# Side-chain replacements in a minibinder against NADH-ubiquinone oxidoreductase chain E

The target was bacterial NADH-ubiquinone oxidoreductase chain E, a subunit of respiratory complex I. Its site combined helical surfaces bearing aliphatic and aromatic side chains with loops containing polar, acidic and cysteine residues.

Target sequence: MIKEDILHKYPPEIENVLLILHEFQNSNPHHYLSENDLAMIAAYLNVPYSSIYGVVSYYSMFSLMPRGWHIIRVCNSPVCQMAESNAILSKLGCHLGIDPGATTADGAFTLETSECLGQCDSAPGMSIDEQYYGNLTAKKIETILQKYQDKIRGQGE

Starting binder, 91 residues: GSKKSMIKEIIRLMEEKLYKSKREKRLVKKHMKKILKLMSKRDVRILLEVVRNAKGPEDREKVLESIYRLSMKAGNKKVVRELDKLVMELL

This is the structural model for those sequences.
């Protein structure tokens, strides 16, 4: 879907800015918003560039910098913390060789923490892109990550 | 534990912990009343726990992001549009 098609799904009203930004970011292969993206959105909504930049900078879910091909978000809600989400986050960091907020050297994964993912009764949990994984263990994490790495190497499953 | 009581508590906690100026508190109260009425009781309960865990103003965007994520999962575009209004007025 090209960027103009995304814009034309929405009336040119500022109240649609989050929906538009979300689709723009998801349409980009590295899950970020370029300067040109912000300029296109600002022009469409007839608002200053700085207004769009302000919204993007306000939310941690938006990125102005390229991120990994897949975004891992570990739930850090109180329920997940009681179910040892910190150990899961630490295991992911060790396995991937990165701290939270960073991207792997091969560009495959970015590791982030997130507030509630809507699946608190399956804690501890994470999402990768739009897919939720609950009841995580260190072994289950390794299996899930291998599945994504296999898909990147050329098999879409 | 009614939805109405959870809504009051969320707004009180946001005003106490996350927003300090009179203007910000007024905007948050106005928009959050609309947002929380549109959200399901389940999602309001989840958000209450998020706000209870918030430590201070540095957690503002995490709370608002939680509203966004819950609402997109529920397909509740009215909440997302009202959230946009709040953020644009806060900026």
């Amino acid at each position: 879907m090209i960027k103009e098609d995304i814009l034309h799904k929405y009336p040119p009203e500022i109240e649609n800015v989050l929906l538009i930004l979300h689709e723009f970011q998801n349409s980009n292969p590295h899950h970020y918003l370029s300067e040109n993206d912000l300029a296109m959105i600002a022009a469409y909504l007839n608002v200053p560039y700085s207004s769009i930049y302000g919204v993007v900078s306000y939310y941690s879910m938006f990125s102005l910098m390229p991120r990994g091909w897949h975004i891992i978000r570990v739930c850090n809600s109180p329920v997940c913390q009681m179910a040892e989400s910190n150990a899961i986050l630490s295991k992911l960091g060790c396995h991937l060789g990165i701290d939270p907020g960073a991207t792997t050297a091969d560009g495959a994964f970015t590791l982030e923490t997130s507030e509630c993912l809507g699946q608190c009764d399956s804690a501890p949990g994470m999402s990768i892109d739009e897919q939720y994984y609950g009841n995580l263990t260190a072994k289950k994490i390794e299996t899930i990550l291998q599945k994504y790495q296999d898909k990147i190497r050329g098999q879409g499953e | 534990g009614s939805k109405k009581s959870m809504i009051k508590e969320i707004i009180r906690l946001m005003e106490e912990k996350l927003y300090k100026s009179k203007r910000e508190k007024r905007l948050v109260k106005k928009h959050m009343k609309k947002i929380l009425k549109l959200m399901s009781k389940r999602d309001v309960r989840i958000l209450l726990e998020v706000v209870r865990n918030a430590k201070g103003p540095e957690d503002r965007e995490k709370v608002l992001e939680s509203i966004y994520r819950l609402s997109m999962k529920a397909g509740n575009k009215k909440v997302v549009r009202e959230l946009d209004k709040l953020v644009m007025e806060l900026l």

All structures and changes in binding were computed, and none was checked by experiment. Each variant carried one replacement in the binder and was compared with the baseline, the best design up to that point.

1. L83->D replaced a helix 5 leucine that lay against target L18. The variant was predicted to bind worse and was set aside. It could not be placed reliably on the target, possibly because a carboxylate is costly to bury beside a hydrophobic side chain.

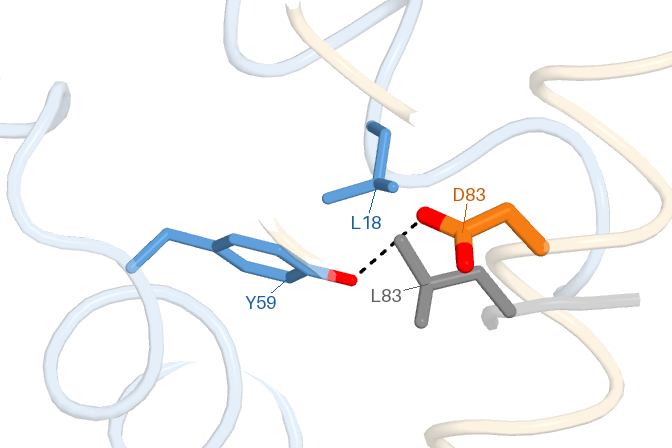
L83->D near target L18 and Y59, with the old side chain in gray, the new one in orange and target residues in blue. In every panel, a dashed line is a polar contact in that particular model; some don't hold up in repeat predictions, and the text doesn't count them.

2. E49->S shortened a helix 3 glutamate that only grazed target P78. Computed binding stayed about level, and the baseline was retained. Serine made the same marginal contact, suggesting that the glutamate's length and charge contributed little.

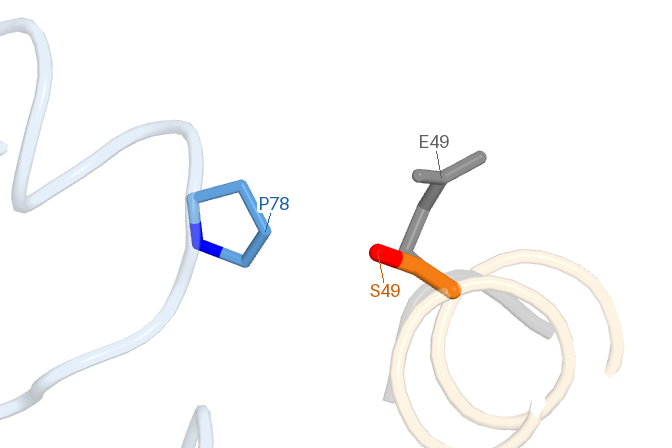
E49->S beside target P78.

3. Y19->W enlarged an aromatic loop residue at the fringe of target Y58. With no appreciable change predicted, tyrosine was kept. Tryptophan hardly reached Y58 either, and a new hydrogen bond between binder E61 and target S60 brought no evident benefit.

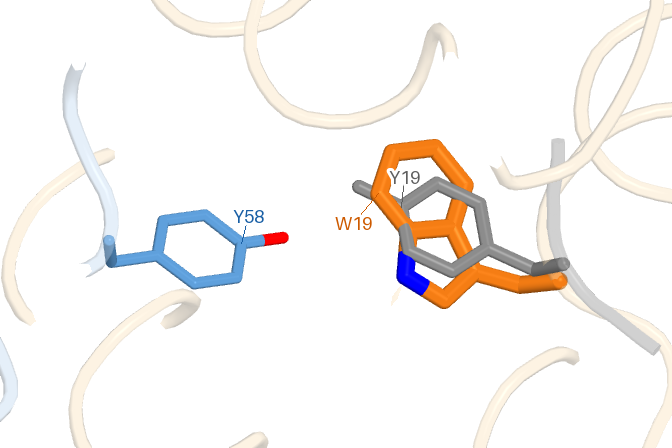
Y19->W beside target Y58.

4. S66->Y changed a helix 4 serine in slight contact with target E115 and C116. The result was a large predicted loss, so serine stayed. No dependable bound arrangement emerged. A plausible cause was that the ring needed more room than this target loop allowed.

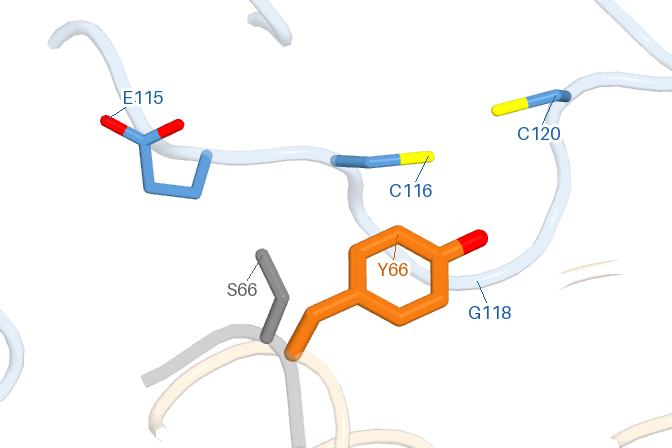
S66->Y with target E115, C116, G118 and C120.

5. D84->K reversed the charge of a helix 5 aspartate that touched target E15 and L18 and hydrogen-bonded to the backbone of V17 and L18. Computed binding went down sharply, and the replacement was dropped. The complex could not be modelled with confidence. Target V17 and L18 begin a helix, where exposed backbone NH groups probably made a positive charge unwelcome.

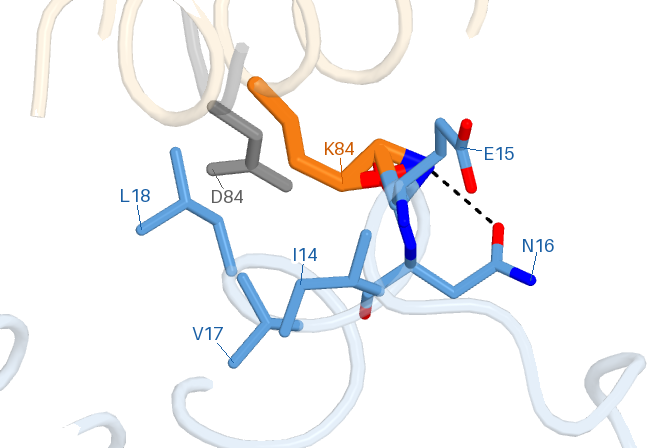
D84->K with target residues I14 through L18.

6. V79->A trimmed a helix 5 valine that had no persistent contact with the target. The variant was predicted to bind about as well as the baseline, which stood. Alanine also remained off the interface, and an added hydrogen bond from binder E65 to the backbone of target M61 made no apparent difference.

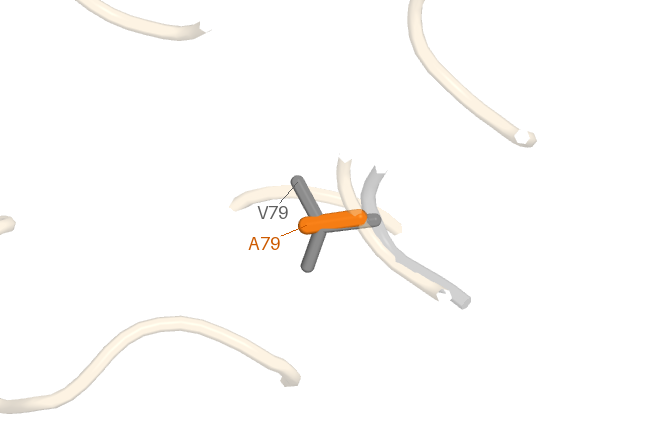
V79->A, with no target residue near enough to be drawn.

7. D84->E lengthened the aspartate that bonded to the backbone of target V17 and L18, while preserving its charge. This was computed to be roughly neutral and was not adopted. Glutamate rested against target E15, V17 and L18 without those bonds, and binder L91 lost contact with target V55. The bonds therefore seemed dispensable when a compatible side chain filled the space.

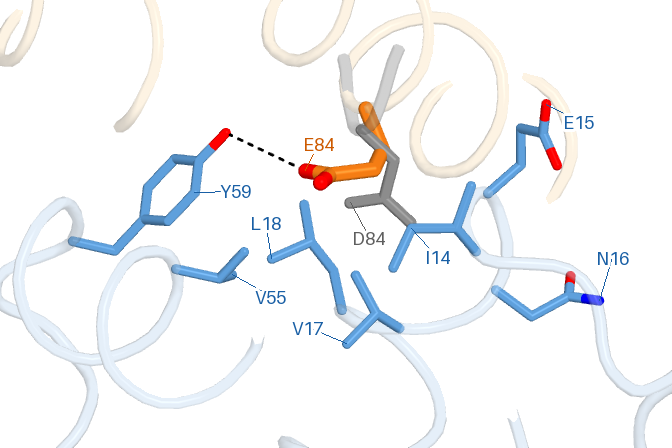
D84->E with target I14 through L18, V55 and Y59.

8. R69->S removed a helix 4 arginine that sat near the like charge of target R73. Neither a clear gain nor a clear loss was predicted, and arginine remained. Serine only brushed target C116, while binder L91 lost its contact with target V55. Relieving the repulsion was apparently insufficient by itself.

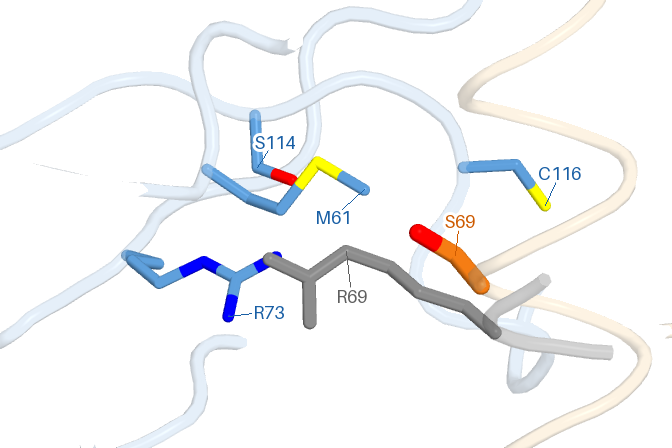
R69->S with target M61, R73, S114 and C116.

9. V87->T exchanged a methyl group for a hydroxyl in a helix 5 residue lying against target Y58 and Y59. The variant was predicted to bind better and became the baseline. Threonine stayed against Y59 and hydrogen-bonded to it, while binder L91 picked up contact with target Y58. The benefit probably came from giving the tyrosine a polar partner of nearly the same shape as valine.

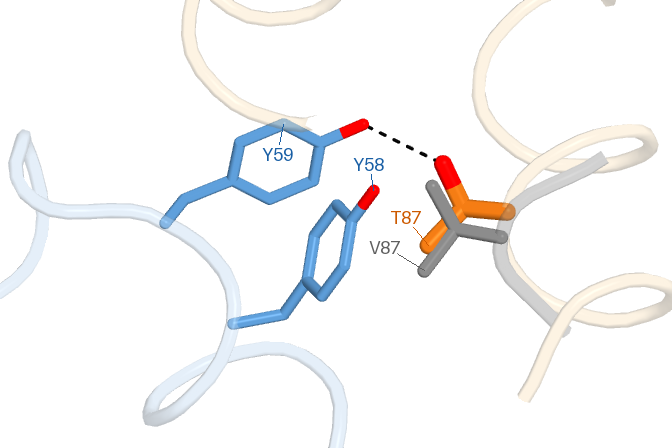
V87->T beside target Y58 and Y59.

10. E61->R reversed the charge of a helix 4 glutamate that leaned on target Y58. Computed binding went up, and the replacement was carried forward. Arginine kept the Y58 contact. Binder Y68 gained target F62 but lost L18, binder L64 lost target Y58, and binder E65 came near the like charge of target E115. These mixed shifts did not clearly explain the gain, although a positive side chain may have suited the acidic surroundings.

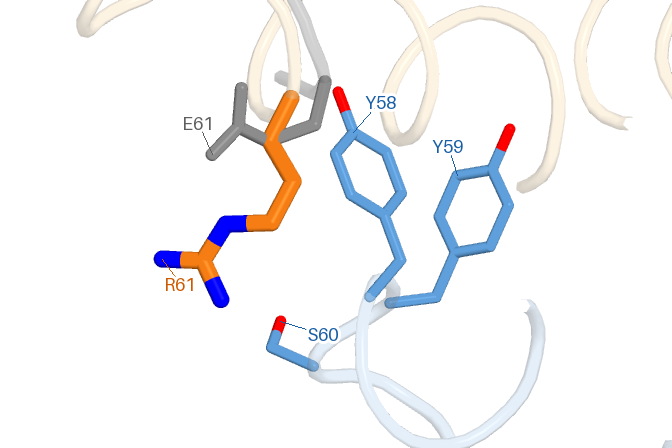
E61->R with target Y58, Y59 and S60.

11. R60->V put a short hydrophobic residue in place of a helix 4 arginine that scarcely met target Y58. Predicted binding was essentially unchanged, so the baseline held. Valine was equally peripheral, which suggested that the interface depended little on this side chain.

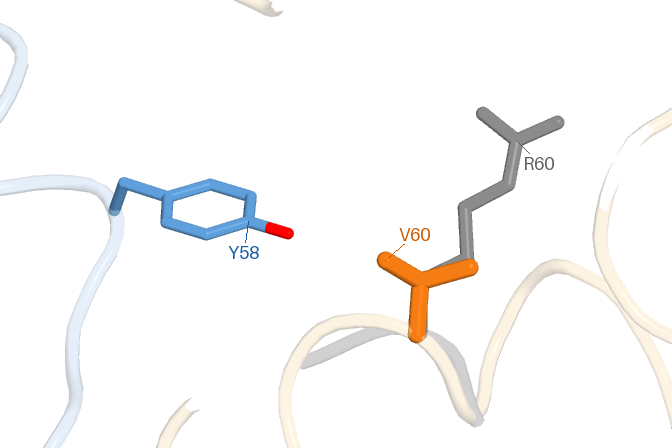
R60->V beside target Y58.

12. R69->N replaced the arginine near target R73, which in this baseline also hydrogen-bonded to target S114. The replacement was computed to be favorable and was kept. Asparagine preserved the S114 bond and added bonds to the backbone of target E115 and C116. Binder R61 gained a salt bridge to target E115 and a hydrogen bond from its own backbone to target Y58, and binder Y68 regained target L18. Serine had also removed the charge without benefit, albeit in an earlier baseline, so the amide's reach and hydrogen bonding were the likelier explanation.

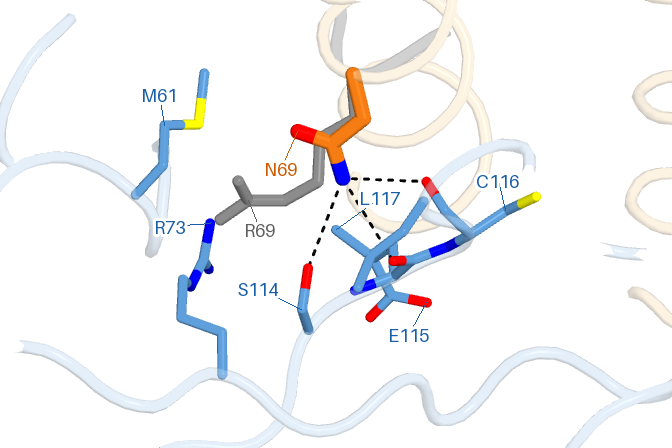
R69->N with target M61, R73 and S114 through L117.

13. L91->F placed an aromatic ring at the binder's C-terminus, where leucine touched target V55 and Y58. Computed binding hardly moved, and leucine was retained. Phenylalanine kept both contacts and also reached target G54, implying that leucine already covered this patch adequately.

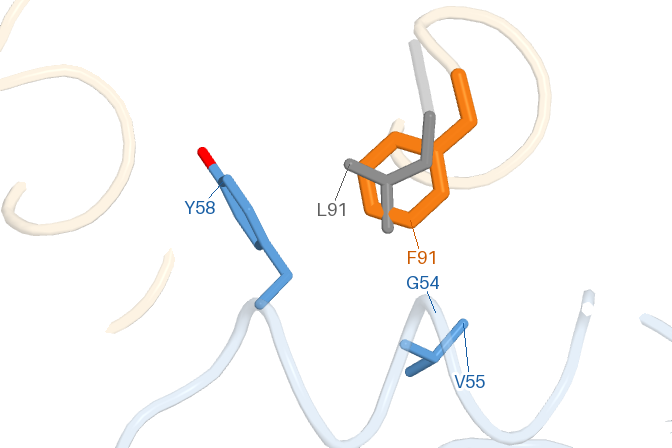
L91->F with target G54, V55 and Y58.

14. R42->N shortened a helix 3 arginine that formed a salt bridge with target D121 and a hydrogen bond to the backbone of target G118. The variant was predicted to bind much like the baseline and was not carried forward. Asparagine lost both interactions and merely skimmed D121. They may have been worth little because water competes well for such polar groups.

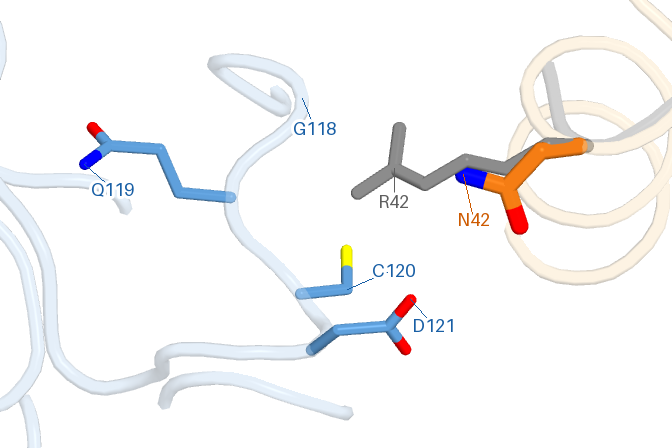
R42->N with target G118, Q119, C120 and D121.

15. D84->M introduced an uncharged side chain where aspartate touched target E15, V17 and L18 and bonded to the backbone of the latter two. The predicted effect was negligible, and aspartate stayed. Methionine lacked the bonds but contacted all three residues and target V55, while binder R61 lost its hydrogen bond to target Y58 and its salt bridge to target E115. Added hydrophobic contact may have offset these losses. Tolerance of both methionine and glutamate pointed to charge, more than length, as the difficulty with lysine.

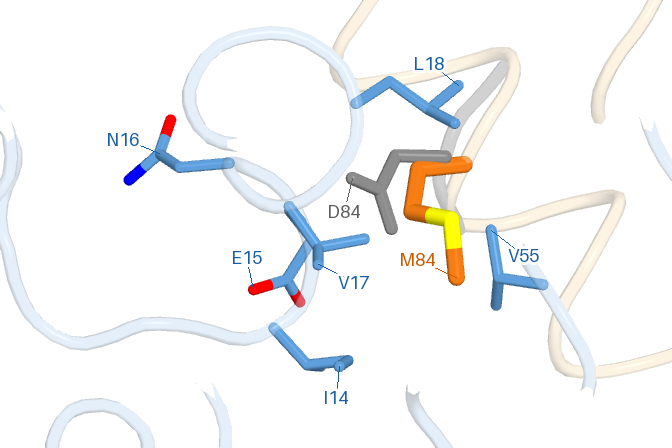
D84->M with target I14 through L18 and V55.

The best design combined V87->T, E61->R and R69->N. It was predicted to bind far better than the starting binder, and its interface was modelled with confidence.

Final sequence: GSKKSMIKEIIRLMEEKLYKSKREKRLVKKHMKKILKLMSKRDVRILLEVVRNAKGPEDRRKVLESIYNLSMKAGNKKVVRELDKLTMELL

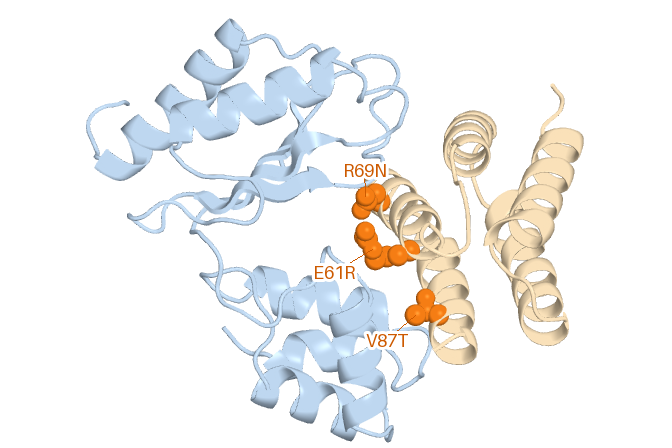
The final complex, with the target in pale blue, the binder in pale orange and the side chains that differ from the start as orange spheres.

Overall, the predictions favored an interface carried by binder helices 4 and 5, with polar groups matched to nearby target partners. The preferred residues were threonine at 87 for target Y59, a neutral amide at 69 for the target's S114 to C116 segment, and arginine at 61 for target Y58 and E115. Hydrophobic leucine at 83 was favored over aspartate against target L18. Binder L64, E65, Y68, V80 and M88 also lined the modelled interface, but were not varied.

Binder position 84 accepted either acidic residue or methionine, and positions 19, 42, 49, 60, 79 and 91 were indifferent to the one replacement tried at each. The predictions argued against a carboxylate at 83 and, most strongly, against a bulky ring in place of the small serine at 66 or a positive charge at 84, facing the start of the target helix.